Client: What is the target, and what is the site like?

Consultant: It is a phage tail assembly chaperone, or possibly one domain of it, and the site is mostly helical, with some loop residues. Every structure and binding change we discuss is a computed prediction rather than a measurement.

Client: Here is the target sequence: MSTVFKLQPDPNFKADVIIPRPGDSGGVLTFTFKHRPVKALAEFEKMTDKTASDFLVTIVSDWSLAEPCTRENLETLIDNYPGAMQAIMAVYYQELTGNREKN

The starting binder is a nanobody, numbered sequentially along its chain: QVQLQESGGGLVQPGGSLRLSCAASGSISSNDFVGWYRQAPGKQREPVAISFTATRLSYAEPVKGRFTISRDNAQNKVYLQMNSLKPEDTAVYYCWLFDFSEFRHSWGQGTQVTVSS

Structure prediction before any mutation:
């Protein structure tokens, strides 16, 4: 079992996010995130004038919904589900730090 | 914008413990991220411990098992319990909050932690 070395490794990873829903326990949505934690963390820490959707398009490339993962549809998600932005960022930021809690 | 004020820093011997506190000037939502960063001389500020929710926590590898973050949203406070301190933990420790309603960071002024014999 060997890992194929690539000069340009896949810049993405997938992770599940539980999106809170009003009056519901939430739904699972799988995101494809960009795998550039140093740059994304630095941008997040310095952010002063970005909206949530401005940030989302920099970190998300795809999702498991049937609709295409566009800026407009990401905005619709976070507008319709107020807890979505927090849930998405919690998963992404925890994955970026490499400091996940072990079971 | 929430203002943050750290306390509890100081000089401690290796192997010792300190408890940092961070008081917020306004309400901390249960959805806000809170945490602690540190900056050692000549280094960039780095995350130490972050609470994404009450149960979803992240720790930097060098501090896992030694540091514990907690939050008291009712009192608008964030804590960092630091045990088994090492000279490498010497840094200015900053309280941090991300406010999702304003989509904005808040940083404290920092508290010095010095670990030396």
């Amino acid at each position: 079992m060997s890992t194929v070395f690539k000069l340009q490794p896949d810049p993405n990873f997938k992770a599940d996010v539980i999106i809170p829903r009003p009056g519901d326990s939430g739904g699972v949505l799988t995101f494809t995130f960009k795998h550039r934690p140093v740059k994304a963390l630095a941008e997040f820490e310095k952010m002063t004038d970005k909206t949530a959707s401005d940030f989302l398009v920099t970190i998300v490339s795809d999702w498991s919904l049937a609709e295409p993962c566009t800026r407009e549809n990401l905005e619709t998600l976070i507008d319709n589900y107020p807890g979505a932005m927090q849930a998405i960022m919690a998963v992404y930021y925890q994955e970026l730090t490499g400091n996940r809690e072990k079971n | 914008q929430v203002q943050l004020q750290e306390s509890g820093g100081g000089l401690v011997q290796p192997g010792g413990s300190l408890r940092l506190s961070c008081a917020a000037s306004g309400s901390i939502s249960s959805n806000d991220f809170v945490g602690w960063y540190r900056q050692a001389p000549g280094k960039q500020r780095e995350p130490v411990a972050i609470s994404f929710t009450a149960t979803r926590l992240s720790y930097a590898e060098p501090v896992k098992g030694r540091f514990t973050i907690s939050r008291d949203n009712a009192q608008n406070k964030v804590y960092l319990q630091m045990n088994s301190l090492k000279p490498e933990d010497t840094a200015v420790y900053y309280c941090w909050l991300f406010d999702f309603s304003e989509f904005r960071h808040s940083w404290g002024q920092g508290t010095q932690v010095t670990v030396s014999s």

How do they meet?

Consultant: The binder's F33 in CDR1, F52 in CDR2 and F100 in CDR3 lie along the target helix running from M85 past Q94. Other CDR3 residues reach the target's F44, M47 and F55. Each round mutates the baseline, meaning the best design so far.

Client: Might the F52G, S58Y variant be expected to bind the target more poorly?

Consultant: Yes, far poorer binding is expected. In the baseline's CDR2, F52 rests against target A90, Y93 and Q94, while S58 hydrogen-bonds to target T97 and the N99 backbone. The variant cannot be placed reliably. Losing the ring or crowding the serine's position could each be responsible.

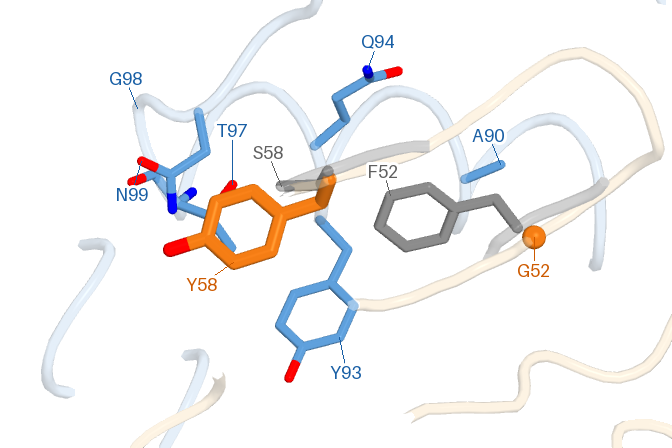
F52G and S58Y overlaid on the earlier pose near target A90, Y93 and T97, with old side chains gray, new ones orange and target residues blue. These views use one predicted model apiece and draw its polar contacts as dashes; a bond that most other predictions lack is treated as absent in the text.

Client: Would you expect T53P with F98M to loosen the binder's hold?

Consultant: Yes, it is predicted to loosen greatly, with no dependable pose. T53 in CDR2 only grazes target Q86, whereas F98 in CDR3 contacts target F44 and M47. Proline may distort the loop, and methionine lacks the flat aromatic face, but their effects cannot be separated.

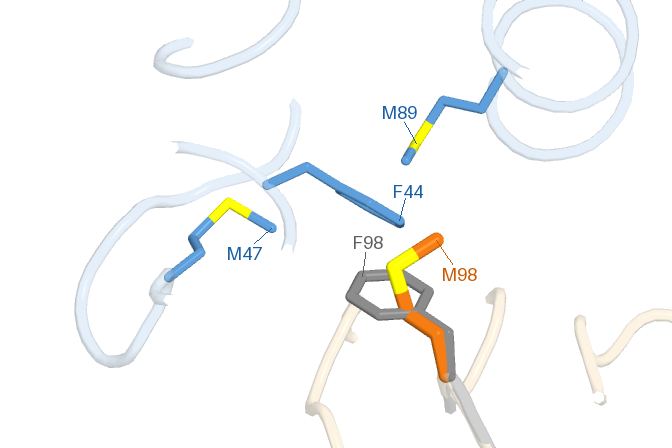
F98M overlaid on the earlier pose, beside target F44, M47 and M89.

Client: Does the N31R, F98Q variant lose or gain affinity relative to the baseline?

Consultant: Neither; predicted affinity is about the same, so the starting design stays. In CDR1, R31 skims target Q86 much as N31 does. Binder Q98 meets target M89 instead of F44 and M47. New framework contacts with target V38, K39 and A42 may offset the losses around CDR3.

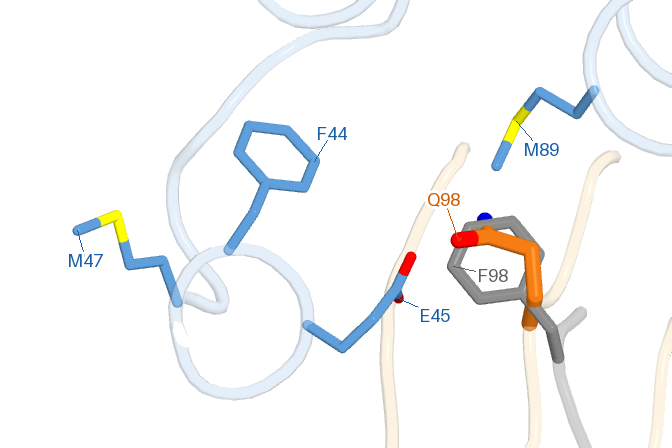
F98Q among target F44, E45, M47 and M89.

Client: Might F103V with H105F be expected to bind more poorly?

Consultant: No; it is predicted to bind better and becomes the baseline. In CDR3, the smaller V103 gives up target M47, F55, M85 and M89, but gains F44 and a backbone hydrogen bond to K50. Binder F105 loses histidine's hydrogen bond to the target F44 backbone and lies against L41, E45 and F55. Its nonpolar ring may suit that surface, though the pose also shifts and neither mutation is isolated.

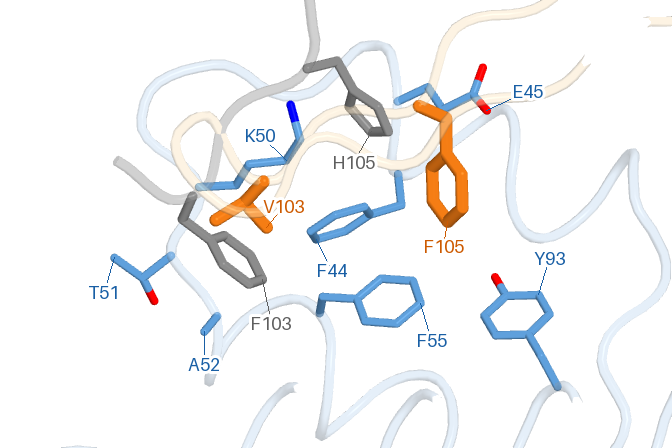
F103V and H105F with target F44, E45, K50, A52 and F55.

Client: Would you expect N31Y with R56K to loosen the hold?

Consultant: Yes, the modelled hold is much weaker, and no clear pose emerges. The baseline's N31 makes a backbone hydrogen bond with target Q86, and its R56 in CDR2 hydrogen-bonds to target Q94. Lysine keeps the charge but may miss arginine's bonding geometry, while tyrosine adds considerable bulk.

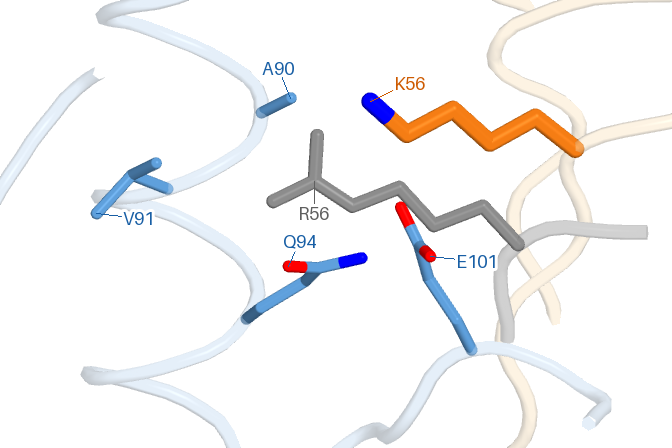
R56K near target A90, V91, Q94 and E101.

Client: Is affinity lost or gained with F52L and V103F?

Consultant: Predicted affinity is lost. Binder L52 keeps target A90 and Q94 but no longer reaches Y93. The restored F103 regains target M85 while losing the hydrogen bond to K50, and binder F105 leaves target E45. The missing aromatic contact with Y93 is one plausible cost.

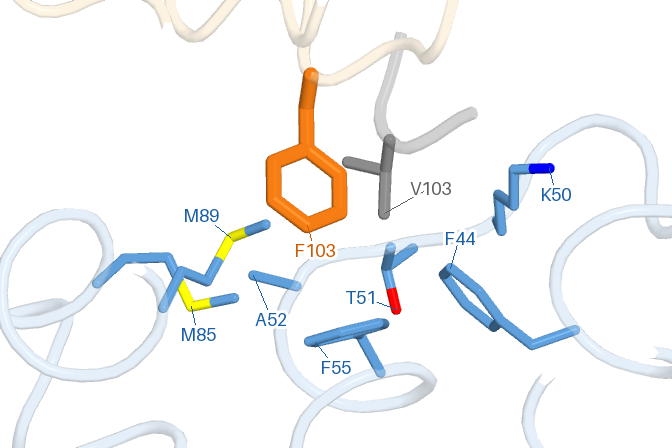
V103F beside target K50, T51, A52 and M85.

Client: Might the F52Y, Y59V variant bind more poorly?

Consultant: Yes, much poorer binding is expected, without a trustworthy pose. Tyrosine adds a hydroxyl where the binder's F52 fits against target A90 and Y93, perhaps with no room or bonding partner. Binder Y59, also in CDR2, only brushes target T97, though it might support the nanobody's own structure.

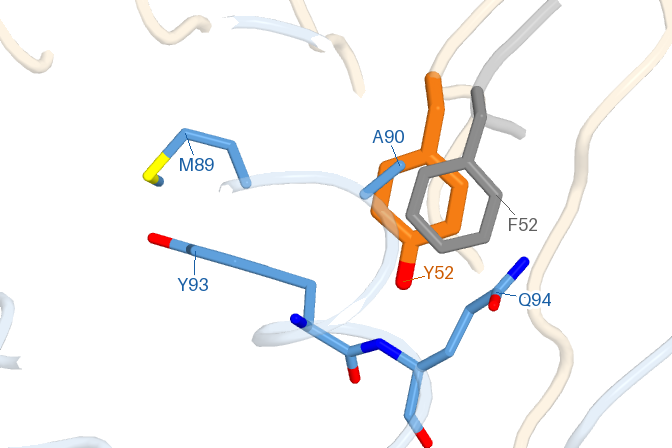
F52Y with target M89, A90, Y93 and Q94.

Client: Would you expect I50T with Y59F to weaken the grip?

Consultant: Yes, the prediction is a far weaker grip. The baseline's I50, in CDR2, sits against target Y93, and threonine would offer that ring a smaller, more polar surface. Y59F removes only a hydroxyl, but with the variant's placement uncertain, it cannot be cleared of blame.

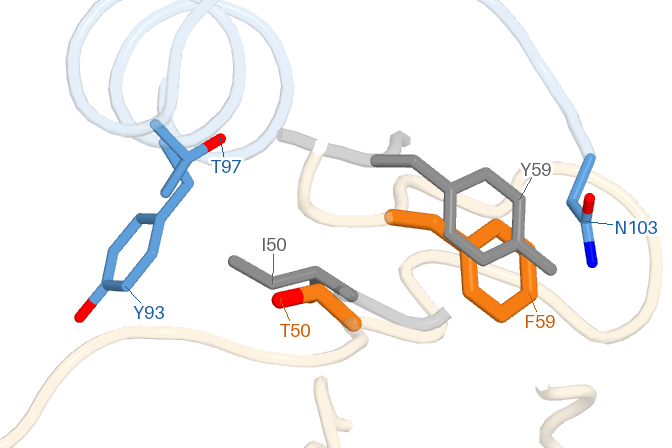
I50T and Y59F near target Y93, T97 and N103.

Client: Does F52P with F100V lose or gain affinity against the baseline?

Consultant: It is computed to lose affinity. Binder P52 retains target A90 and makes a backbone hydrogen bond with Q86, but drops Y93 and Q94. Binder V100 keeps target M85 and Q86 but drops M89. Both cover less of the helix, and new contacts with target T97 apparently do not compensate.

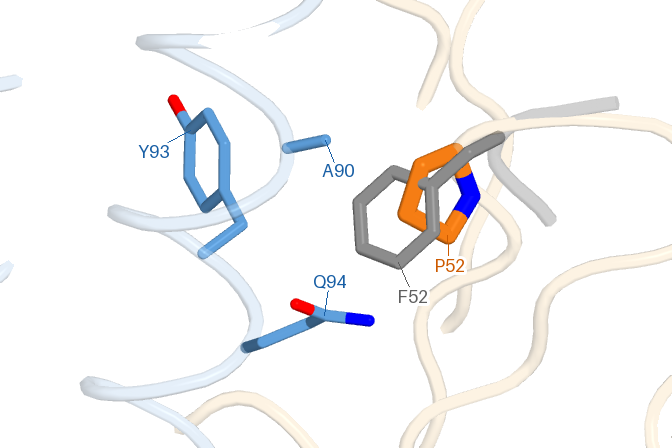
F52P beside target A90, Y93 and Q94.

Client: Might poorer binding be expected from F52K with Y59Q?

Consultant: Yes, far poorer in the prediction, which settles on no reliable arrangement. Lysine replaces the ring lying over target A90 and Y93 with a flexible, charged chain, probably a poor match. Glutamine removes another ring near target T97 and may contribute.

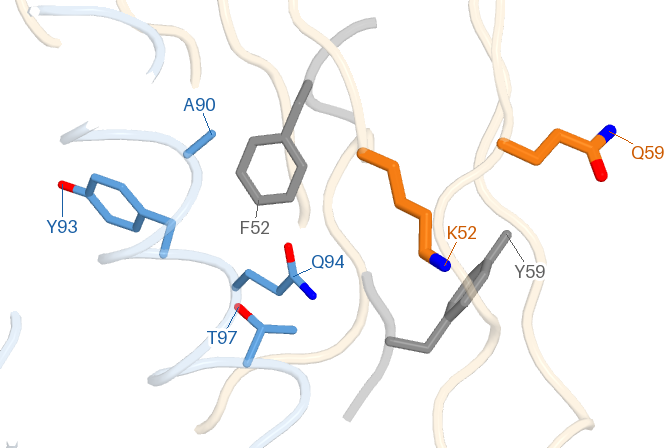
F52K and Y59Q overlaid on the earlier pose, near target A90, Y93, Q94 and T97.

Client: Would you expect D99R with V103F to loosen the hold?

Consultant: No, the predicted hold tightens, and both mutations enter the baseline. Binder F103 trades valine's contacts with target F44 and K50 for F55, M85 and M89, a hydrophobic cluster suited to a large ring. R99 in CDR3 makes no lasting contact, but its charge reversal could act indirectly. Since V103F also appears in the unsuccessful pairing with F52L, its context seems to matter.

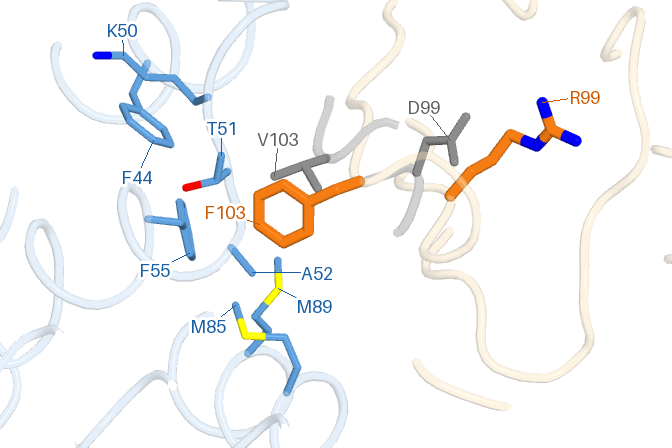
V103F and D99R with target A52, F55, M85 and M89.

Client: Does the W96Y, F98R variant lose or gain affinity?

Consultant: It loses a great deal of predicted affinity and has no credible pose. In the baseline's CDR3, W96 leans on target Y93 and F98 on target M89. Shrinking the first ring and putting a charge beside the methionine could both disrupt this nonpolar packing.

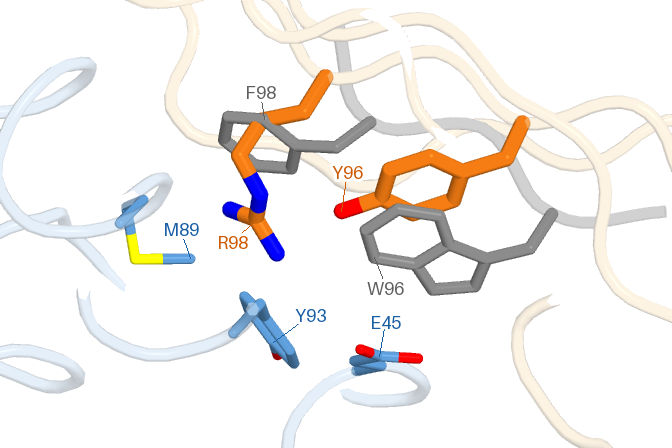
F98R and W96Y near target E45, M89 and Y93.

Client: Might T53Q with F103T be expected to bind more poorly?

Consultant: Yes, far poorer binding is expected, with the pose unresolved. Small, polar threonine probably cannot replace the binder's F103 against target F55, M85 and M89. Yet similarly sized valine is tolerated earlier, so size alone is an incomplete explanation, and T53Q near target Q86 may matter too.

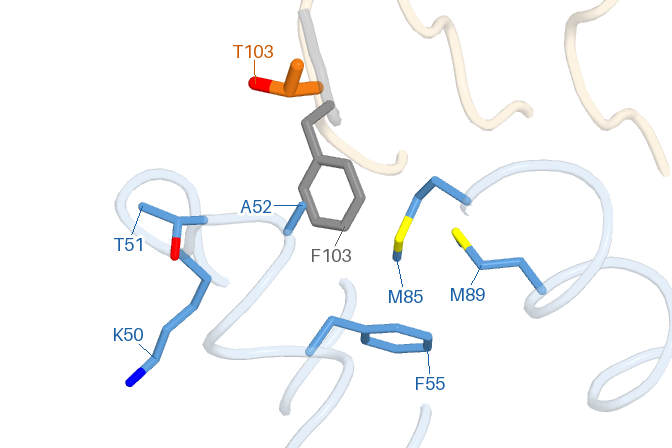
F103T overlaid on the earlier pose, among target A52, F55, M85 and M89.

Client: Would you expect I50R with R56I to slacken the hold?

Consultant: Yes, it is predicted to slacken sharply. The baseline's I50 touches target Y93 and T97, and its R56 hydrogen-bonds to target Q94. The mutations put a charge at a packing position and remove a hydrogen-bond donor. Either could hurt, though the variant's own contacts are too uncertain to read.

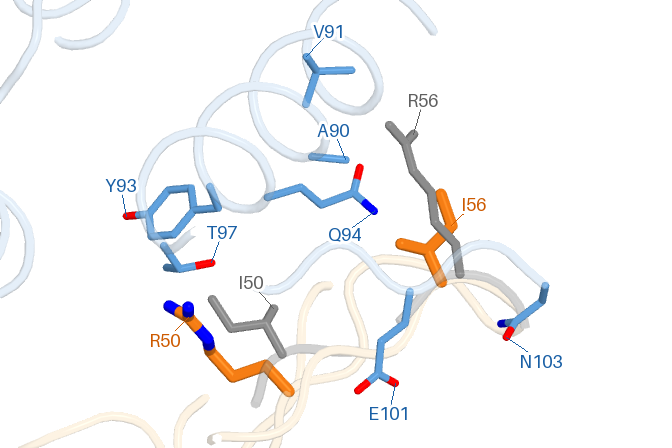
R56I and I50R near target Y93, Q94 and T97.

Client: Is affinity lost or gained with F33G and F100W?

Consultant: Computed affinity falls steeply. Glycine loses the binder's F33 contacts with target Q86, M89 and A90. The nanobody adopts a different pose, with W100 leaving target M85 and Q86 for F44, E45 and F55 while keeping M89. The original rings may together help set its orientation.

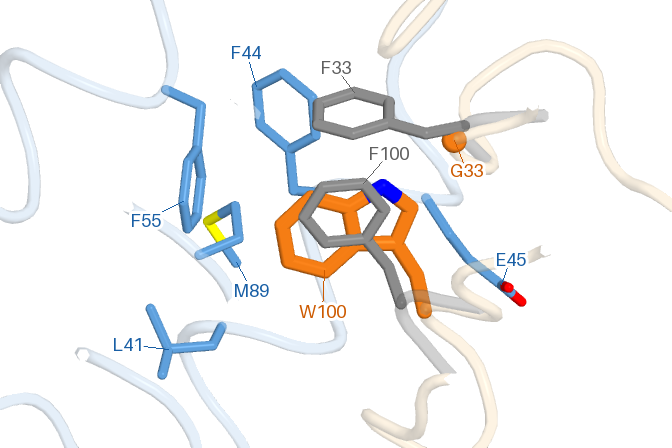
F100W and F33G, with the old binder overlaid on the new pose, near target F44, E45, F55 and M89.

Client: Might the F98L, R104Y variant bind more poorly?

Consultant: No; similar binding is expected, and the baseline stands. Binder L98 still meets target M89, suggesting that a ring is dispensable there. In CDR3, Y104 loses arginine's contact with target T48. Backbone hydrogen bonds from binder N31 and F52 to target Q86 also disappear, without an evident net cost.

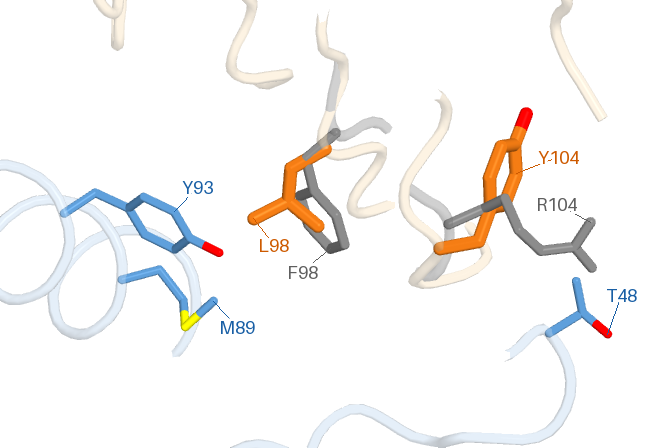
F98L and R104Y with target T48, M89 and Y93.

Client: Would you expect F52P with F105L to loosen the hold?

Consultant: Yes, the modelled hold loosens greatly, leaving no convincing pose. The baseline's F52 covers target A90, Y93 and Q94, and its F105 covers target E45, F55 and M89. Removing both rings probably weakens separate parts of the interface at once.

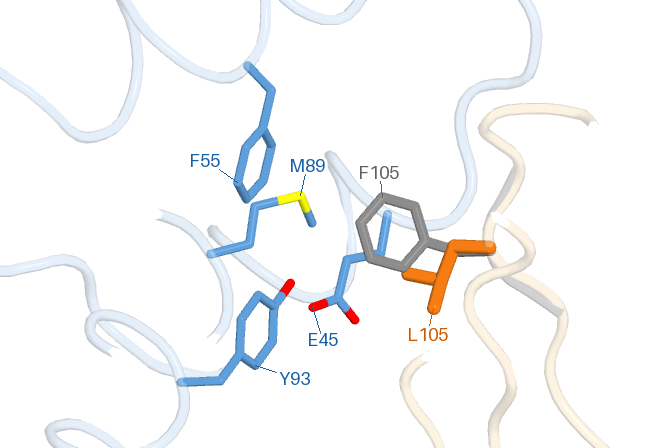
F105L overlaid on the earlier pose, beside target E45, F55 and M89.

Client: Does S58R with F105Y lose or gain affinity?

Consultant: It is predicted to lose heavily, and its placement is doubtful. The binder's small S58 fits against target Q94 and hydrogen-bonds to T97, where arginine may be too bulky. Binder Y105 would bring a hydroxyl toward the nonpolar target F55 and M89, another possible penalty.

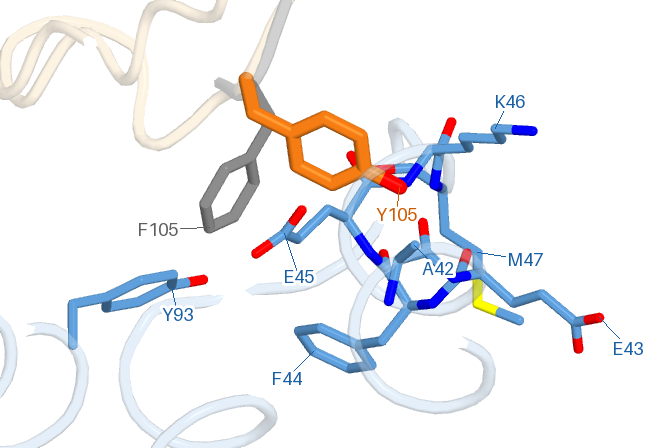
F105Y overlaid on the earlier pose, near target F44, E45, M47 and Y93.

Client: Might A54E with F98L be expected to bind more poorly?

Consultant: No; better binding is expected, and both mutations are kept. E54 in CDR2 has no persistent target contact, and L98 only grazes target M89, so their own contacts do not explain the gain. Elsewhere, binder Y37 meets target V38 and binder R104 hydrogen-bonds to the target T48 backbone, which may help.

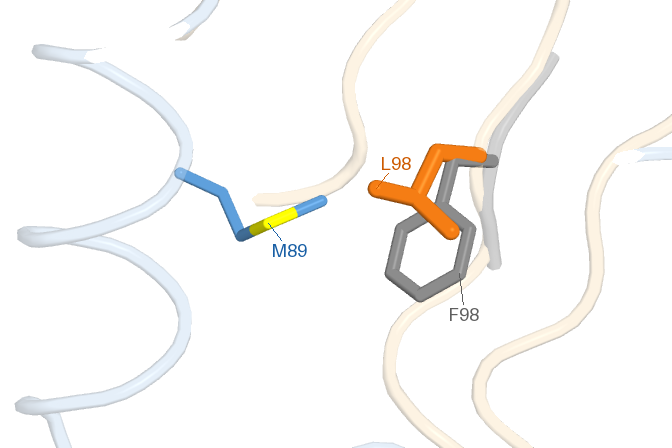
F98L beside target M89.

Client: Which design is best overall?

Consultant: That one, carrying A54E, F98L, D99R and H105F, with F103 restored. It is predicted to bind far better than the start, with a confidently modelled interface. Its sequence is: QVQLQESGGGLVQPGGSLRLSCAASGSISSNDFVGWYRQAPGKQREPVAISFTETRLSYAEPVKGRFTISRDNAQNKVYLQMNSLKPEDTAVYYCWLLRFSEFRFSWGQGTQVTVSS

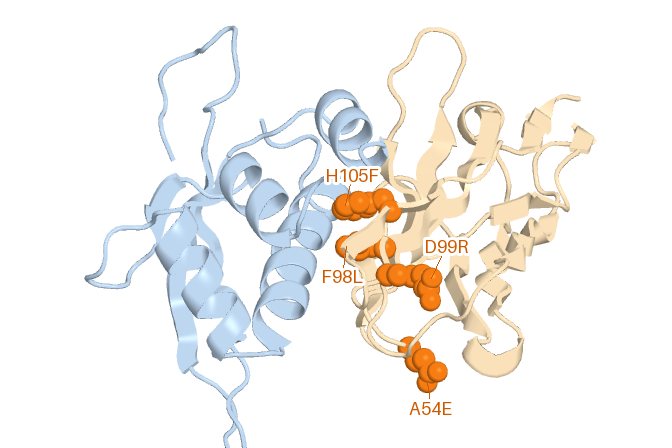
The final complex, with the target pale blue, the binder pale orange and side chains that differ from the start as orange spheres.

Client: So what does this target want from a binder?

Consultant: The predictions favor a broad aromatic face. Binder F33, F52 and F100 cover the target helix from M85 to Q94, binder F103 reaches the target's F55, M85 and M89 cluster, and binder F105 adjoins target F55 and E45. Hydrophobic I50 and W96 on the binder meet target Y93.

Around that core, they favor hydrogen bonds: binder R56 to target Q94, binder R104 to the target T48 backbone, and binder W96 and W107 to target E45. Binder position 58 seems best kept small, while 98 can accept leucine or glutamine.

They disfavor variants that replace F52, shrink the core rings without compensation, or put charges at binder packing positions 50, 52 and 98. The retained new charges, E54 and R99, sit away from steady contact. Because the mutations come in pairs, each single-position preference remains an inference.